# Recognizing a Mur ligase C-terminal domain with a minibinder

The site on this cyanobacterial Mur ligase C-terminal domain-containing protein poses a mixed chemical problem. Its helices expose leucine and aromatic side chains, while nearby loops and a strand offer charges and hydrogen-bonding groups. A binder meets both kinds of surface at once.

Target sequence: MQWLNWRDRLLLIDGAHNPAGAEMLRHYVDHSDRVSHPVRWVIGMLKTKDHEDIFKALLRSGDSLYLVPVPDHLSADLEPLVTLATTVCPGLKECNVYDDVMAGLEASVRENERNSTIVLCGSLYLIGHFFKLTAVETQH

Starting 90-residue minibinder: MGYKIIVKKGKNKVIEIEIIDEEDPEEIITVYAGLIVDEEKGEIYFFLLGFTLPKDEDEDEKEKKIKKILKKYKKKIIKIIKKLIEEDNQ

Predicted starting complex, target first:
Amino acid sequence: MQWLNWRDRLLLIDGAHNPAGAEMLRHYVDHSDRVSHPVRWVIGMLKTKDHEDIFKALLRSGDSLYLVPVPDHLSADLEPLVTLATTVCPGLKECNVYDDVMAGLEASVRENERNSTIVLCGSLYLIGHFFKLTAVETQH
Amino acid sequence: MGYKIIVKKGKNKVIEIEIIDEEDPEEIITVYAGLIVDEEKGEIYFFLLGFTLPKDEDEDEKEKKIKKILKKYKKKIIKIIKKLIEEDNQ
């Protein structure tokens, strides 16, 4: 788990991509004084993961979910994930899909008046892609 | 040896580690790791955050391979990190 500043926001990043990793992330989220609830989740997952168990571990009523593709890999179809997430957690404040990780992150910052914690997770490839994009943006 | 290791320091206590297979040098695995520096104990720790690939591979198999390489080259990686930190302080 790694905290960083992104576009004047504090972002929590974790490579959780299986139920065990998701449970560890949930434990941290539940016990850390730095985490402001409800959480805003930016999640991208590969097709082969245990999507339902990951959502059950992470999502809580009042949370928001921003689903993004994992580029250049076997990304899960996002629309079935919307249905699954809203079935697993009917109390989600919102659950939307976005074209890429940056669009999802931008949406998670927009209308974040309570300064709720933003968490980026779901795939080590997604996290790698995020760092690749932001390394280019920040190497001035 | 098997692998060439290049370490670059990034922002927000994140480091970039390029792992190059010496038998296939066009295959570059880029790893992003978090860095923890305990100045009181003089200790440095790093941990996997994410990675990129030039081709599709199973994420769990790739993670296992990368962790094994990072463990094998841990001392070398820490040595390079210490040098990079000293250069930043000058």

At the outset, the binder's fourth strand lies against target L124, Y125, G128 and F131. Its first helix faces target H17, K49 and S123, and an early loop reaches target Q2, L4 and N5.

All structures and outcomes here come from computation, with no affinity measured. Each candidate is compared with the parent, the best design so far.

## L53Y and E63V

Combining L53Y with E63V leaves the score about level, and the parent stays. Loop residue L53 rests against target Y125, which the new tyrosine only grazes. In the helix, valine gives up E63's hydrogen bond to target H17 and most of its contact with L124, at no evident net cost.

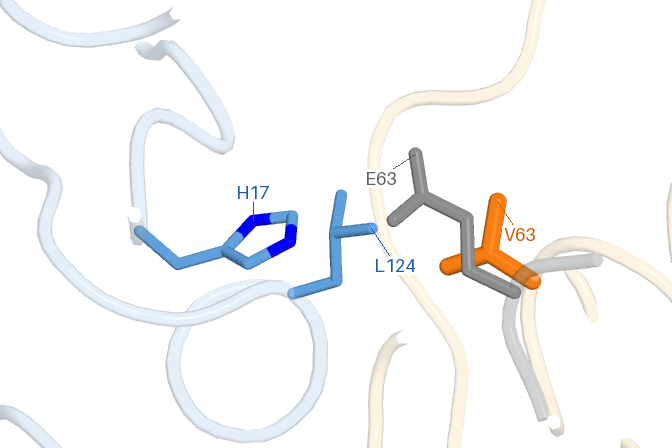
E63V beside target H17 and L124, with the old side chain gray, the new one orange and target residues blue. Here and below, any dashes link polar atoms that lie close in one sampled model; some don't hold up in repeat predictions, and the text doesn't count them.

## N12Q

N12Q outperforms the parent in silico and is carried forward. Both loop amides contact target L4 and hydrogen-bond to the backbone of N5. Glutamine adds packing against N5, although a backbone hydrogen bond to target Q2 is absent from this model. Its extra methylene may improve the fit while preserving the amide's chemistry.

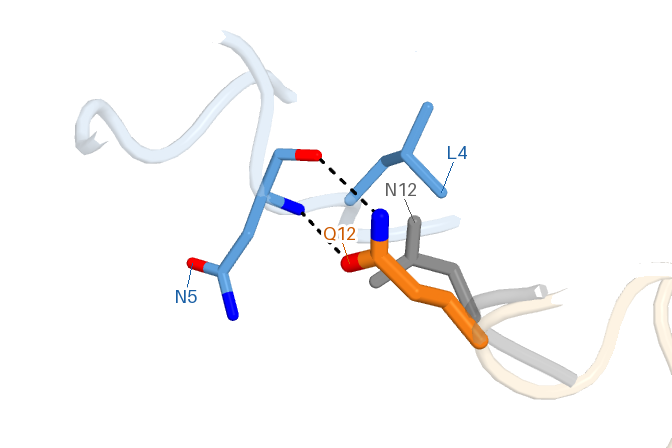
N12Q beside target L4 and N5.

## F51S, E59L and D60Q

The candidate bearing F51S, E59L and D60Q is far inferior by the score. Serine keeps the strand's backbone hydrogen bond to target L124 but loses the phenyl ring's packing there. The helix edits remove the salt bridges to target K49 and hydrogen bonds to H17, S123 and the L124 backbone. Either nonpolar or polar losses could be responsible.

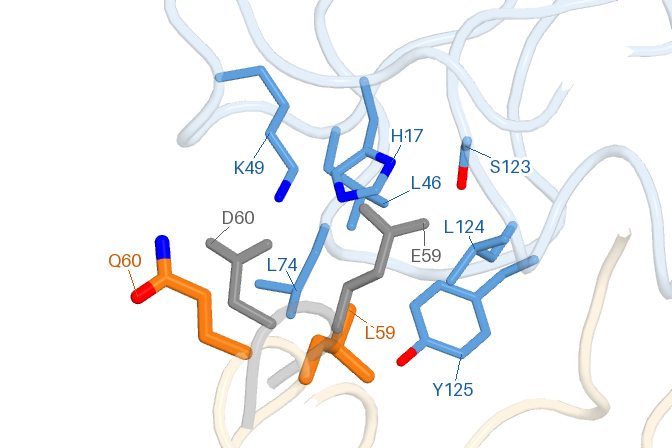
E59L and D60Q among target H17, K49, S123 and Y125.

## Y32V, L53G and E59L

Together, Y32V, L53G and E59L roughly match the parent and are not kept. V32, on the third strand, retains contact with target F131, while G53 nearly loses Y125. L59 trades glutamate's polar bonds for packing alone, against target L46, D72 and Y125. Binder K55 gains contacts with target Y125 and the P71 backbone, which may compensate. E59L is thus tolerable in at least one setting.

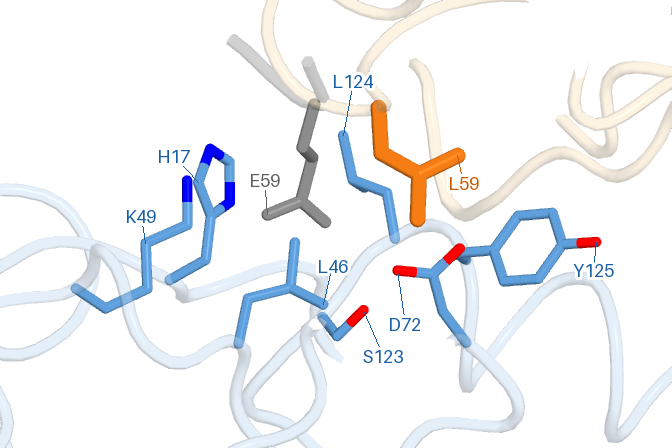
E59L among target L46, K49, D72 and Y125.

## T52V

T52V makes no appreciable difference by the score and is set aside. Replacing a hydroxyl with a methyl on the fourth strand preserves contact with target G128 and adds K132. Meanwhile, binder E59 loses its hydrogen bond to the target Y125 backbone, so gain and loss may cancel.

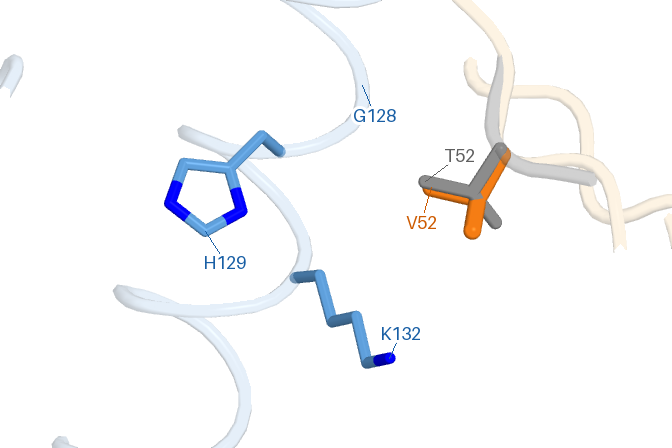
T52V beside target G128, H129 and K132.

## K9L and T52V

With K9L and T52V, the candidate is superior by the score and becomes the parent. V52 again meets target G128 and K132. Since T52V alone is neutral, K9L appears to matter, by itself or in combination. The contacts offer little explanation: on the first strand, K9 has no stable partner and L9 merely brushes target Q139.

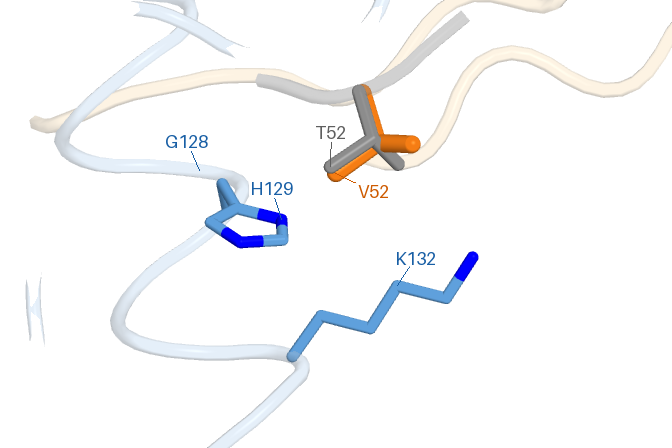
T52V facing target G128, H129 and K132.

## G50S and E59Q

Pairing G50S with E59Q underperforms severely in silico, and the binder cannot be reliably placed. In the parent, G50 on the fourth strand lies close to target L124, I127 and G128, where even serine might crowd the surface. Glutamine also removes the charge that pairs binder E59 with target K49. The effects cannot be separated here.

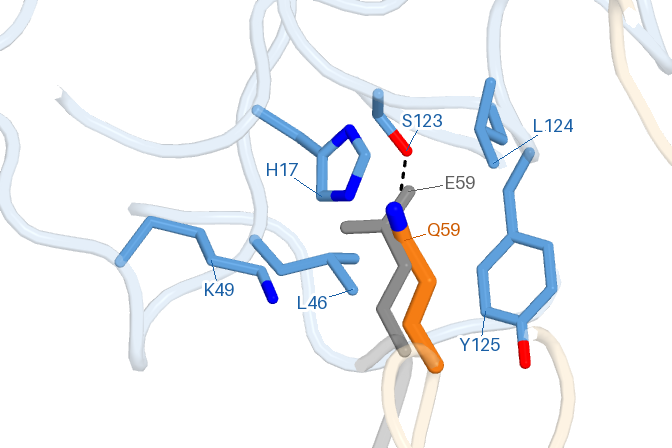
E59Q among target H17, K49, S123 and L124.

## K67Q

K67Q is essentially tied with the parent, which stays. Neither side chain at this position in the first helix makes lasting contact with the target, consistent with the charge mattering little.

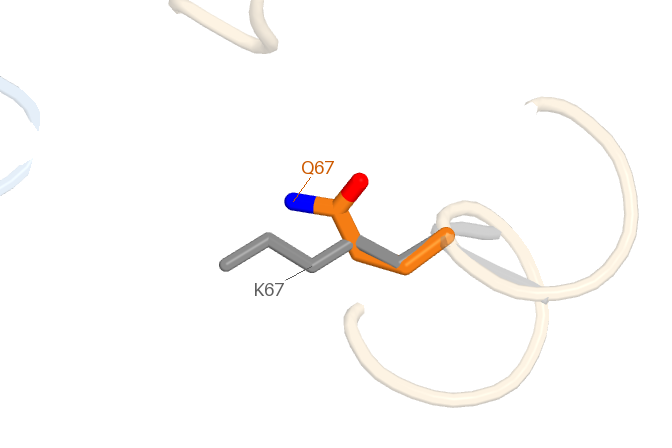
K67Q, with no target residue near enough to draw.

## Q12M

By the score, Q12M is markedly inferior. In this parent, Q12 lies against target L4 and N5, bonds to the N5 backbone and uses its own backbone to bond to Q2. Methionine sustains none of this, and binder V52 and D56 lose packing against target K132 and H73, respectively. Methionine has similar length but no amide, suggesting that hydrogen bonding anchors this loop.

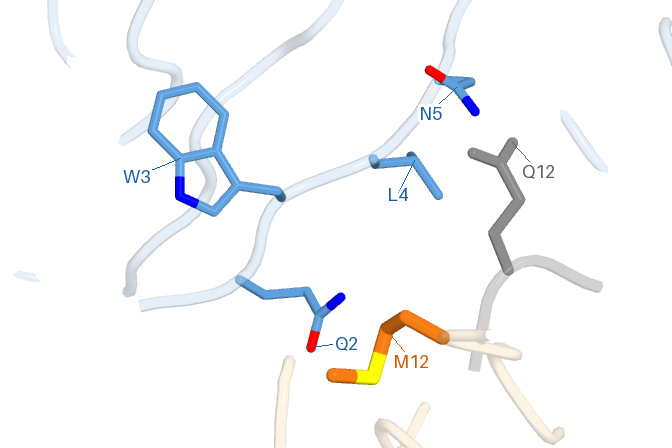
Q12M beside target Q2, W3, L4 and N5.

## Q12E, G50I and E59M

The combination of Q12E, G50I and E59M falls far below the parent in silico, with no dependable binding geometry. Glutamate lacks the side-chain donor that Q12 can offer the target N5 backbone. Isoleucine adds branched bulk near target G128, and methionine cannot form E59's salt bridge to target K49. Any of these could contribute.

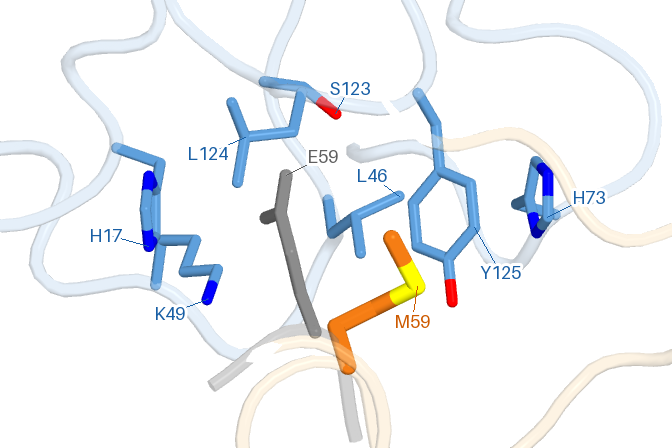
E59M, overlaid on the parent's pose, among target H17, K49, S123 and Y125.

## F47Y and E59N

F47Y with E59N performs on a par with the parent and is not adopted. On the fourth strand, tyrosine turns a glancing contact with target Q2 into a hydrogen bond. The shorter N59 loses glutamate's network and only skims target Y125. Binder E57 and D60 lose hydrogen bonds, while D58 and E63 gain packing against target L46 and H17, respectively. These gains may offset the losses.

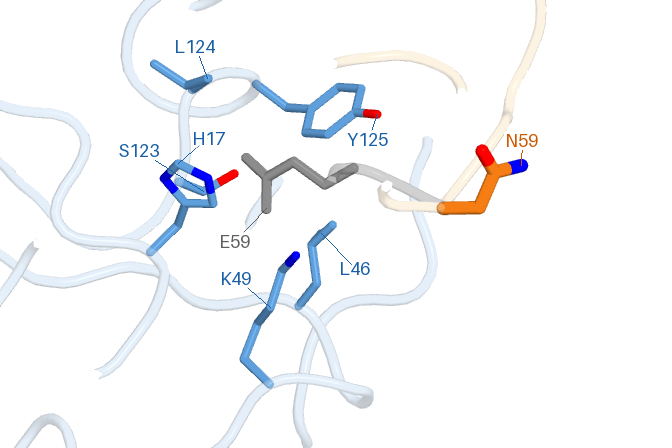
E59N among target H17, L46, K49 and Y125.

## F47L and G50M

A candidate with F47L and G50M is greatly inferior by the score and yields no trustworthy complex. Both original strand residues touch the target only lightly, F47 at M1 and Q2, and G50 at L124, I127 and G128. A long side chain in place of glycine could push the strand off the target helix, though F47L may contribute.

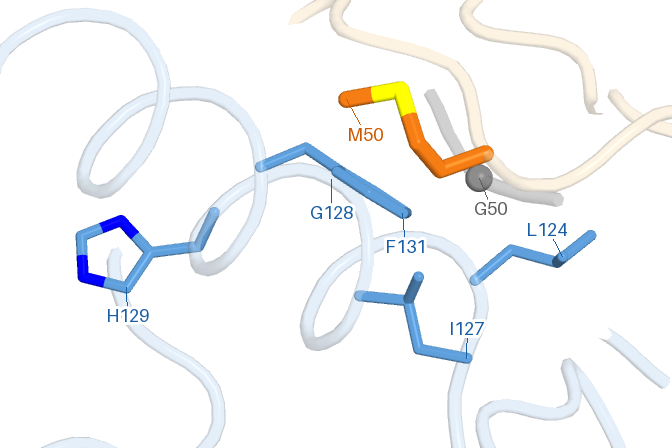
G50M facing target L124, I127, G128 and F131.

## Q12N and F51D

Q12N plus F51D underperforms by a wide margin in silico, leaving the binding mode uncertain. Asparagine restores the starting residue, which can bond to target N5, so suspicion falls mainly on F51D. It puts a carboxylate, costly to strip of water, where a phenyl ring covers target L124 and Y125.

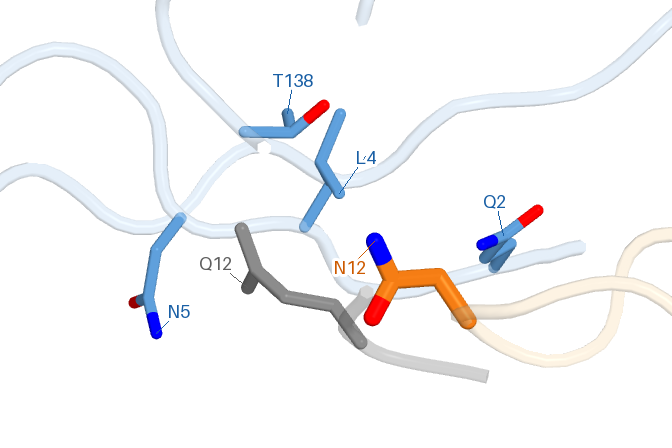
Q12N beside target Q2, L4, N5 and T138.

## K8Q, G50D and D56N

The score drops steeply with K8Q, G50D and D56N, and no reliable arrangement emerges. Binder K8 has no persistent target contact, whereas loop residue D56 hydrogen-bonds to target H73 and the L74 backbone. Aspartate at 50 brings bulk and charge toward the target helix. Replacement of G50 again accompanies a large loss, though never as a lone edit.

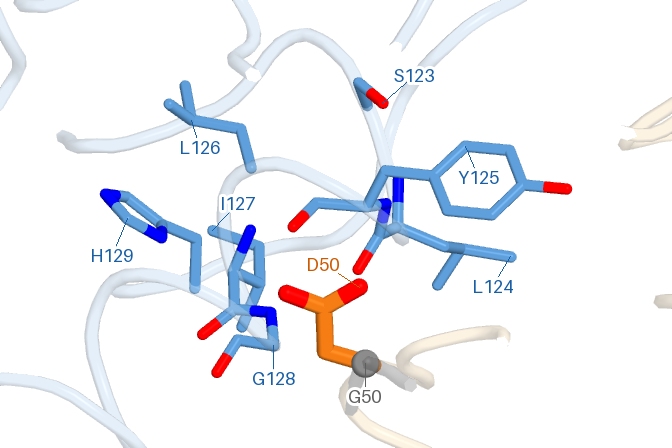
G50D, overlaid on the parent's pose, near target L124, I127 and G128.

## L9A and L48Q

L9A with L48Q proves much inferior by the score. Alanine loses the faint contact with target Q139, and glutamine on the fourth strand scarcely reaches target L124, against which L48 packs. Poorer nonpolar cover is a plausible cause, but the earlier result with K9L means position 9 cannot be dismissed.

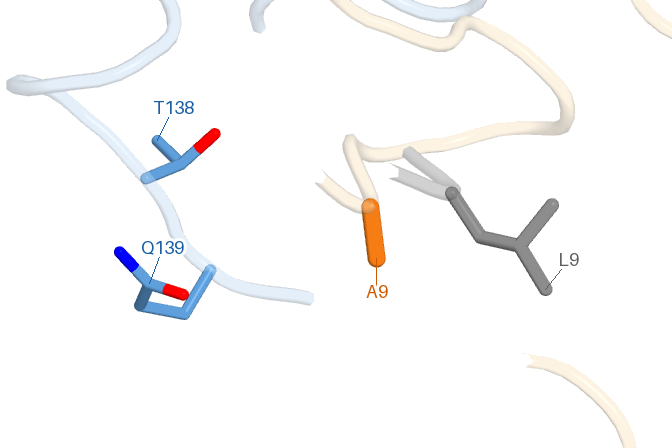
L9A near target T138 and Q139.

## K13N, V37I and D56I

K13N, V37I and D56I together outperform the parent in silico and are kept. Loop position 13 still only brushes target Q2, and strand position 37 remains without a stable target partner. I56 exchanges aspartate's hydrogen bonds to target H73 and L74 for packing against D72, L74 and Y125. Better nonpolar cover is a reasonable inference, although no candidate isolates this edit.

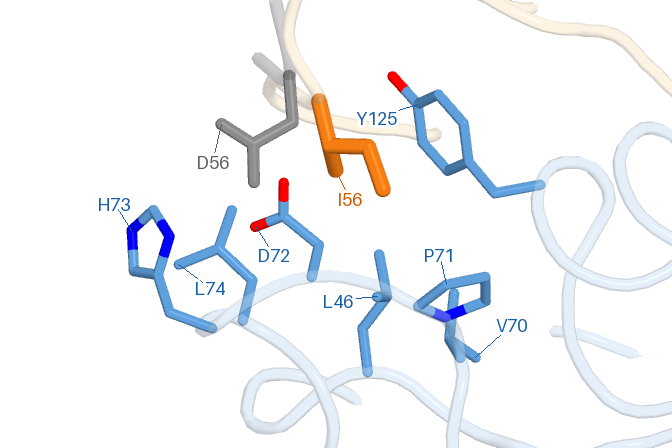
D56I among target D72, H73, L74 and Y125.

## The resulting design

The best design carries K9L, N12Q, K13N, V37I, T52V and D56I. It is far superior to the start by the score, and its interface is confidently predicted.

Final sequence: MGYKIIVKLGKQNVIEIEIIDEEDPEEIITVYAGLIIDEEKGEIYFFLLGFVLPKIEDEDEKEKKIKKILKKYKKKIIKIIKKLIEEDNQ

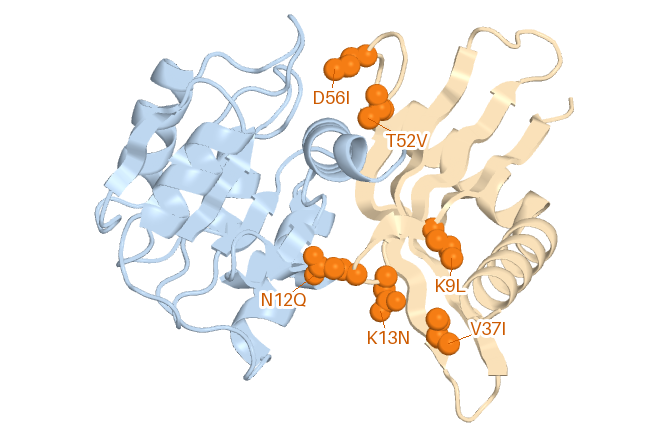
The final complex, with the target pale blue, the binder pale orange and side chains that differ from the start as orange spheres.

## What this target wants from a binder

The predictions favor a nonpolar strand against the target's helical surface. Binder L48 and F51 cover target L124, with F51 also bonding to its backbone. Binder V14, Y32 and L49 meet target F131, and V52 meets target G128 and K132. Glycine at 50 and hydrophobic residues at 48 and 51 are the safest choices, although that evidence comes from combined edits.

At the edges, the clearest predicted preference is for an amide at binder position 12, with glutamine ahead of asparagine. Leucine at 9 and isoleucine at 56 accompany gains. Acidic binder residues E59, D60 and E63 complement the target's K49, S123 and H17 patch, but E59 and E63 can be replaced in some combinations without net loss.

The predictions argue against methionine at 12 and, less directly, against added bulk at 50 or polar side chains at 48 and 51.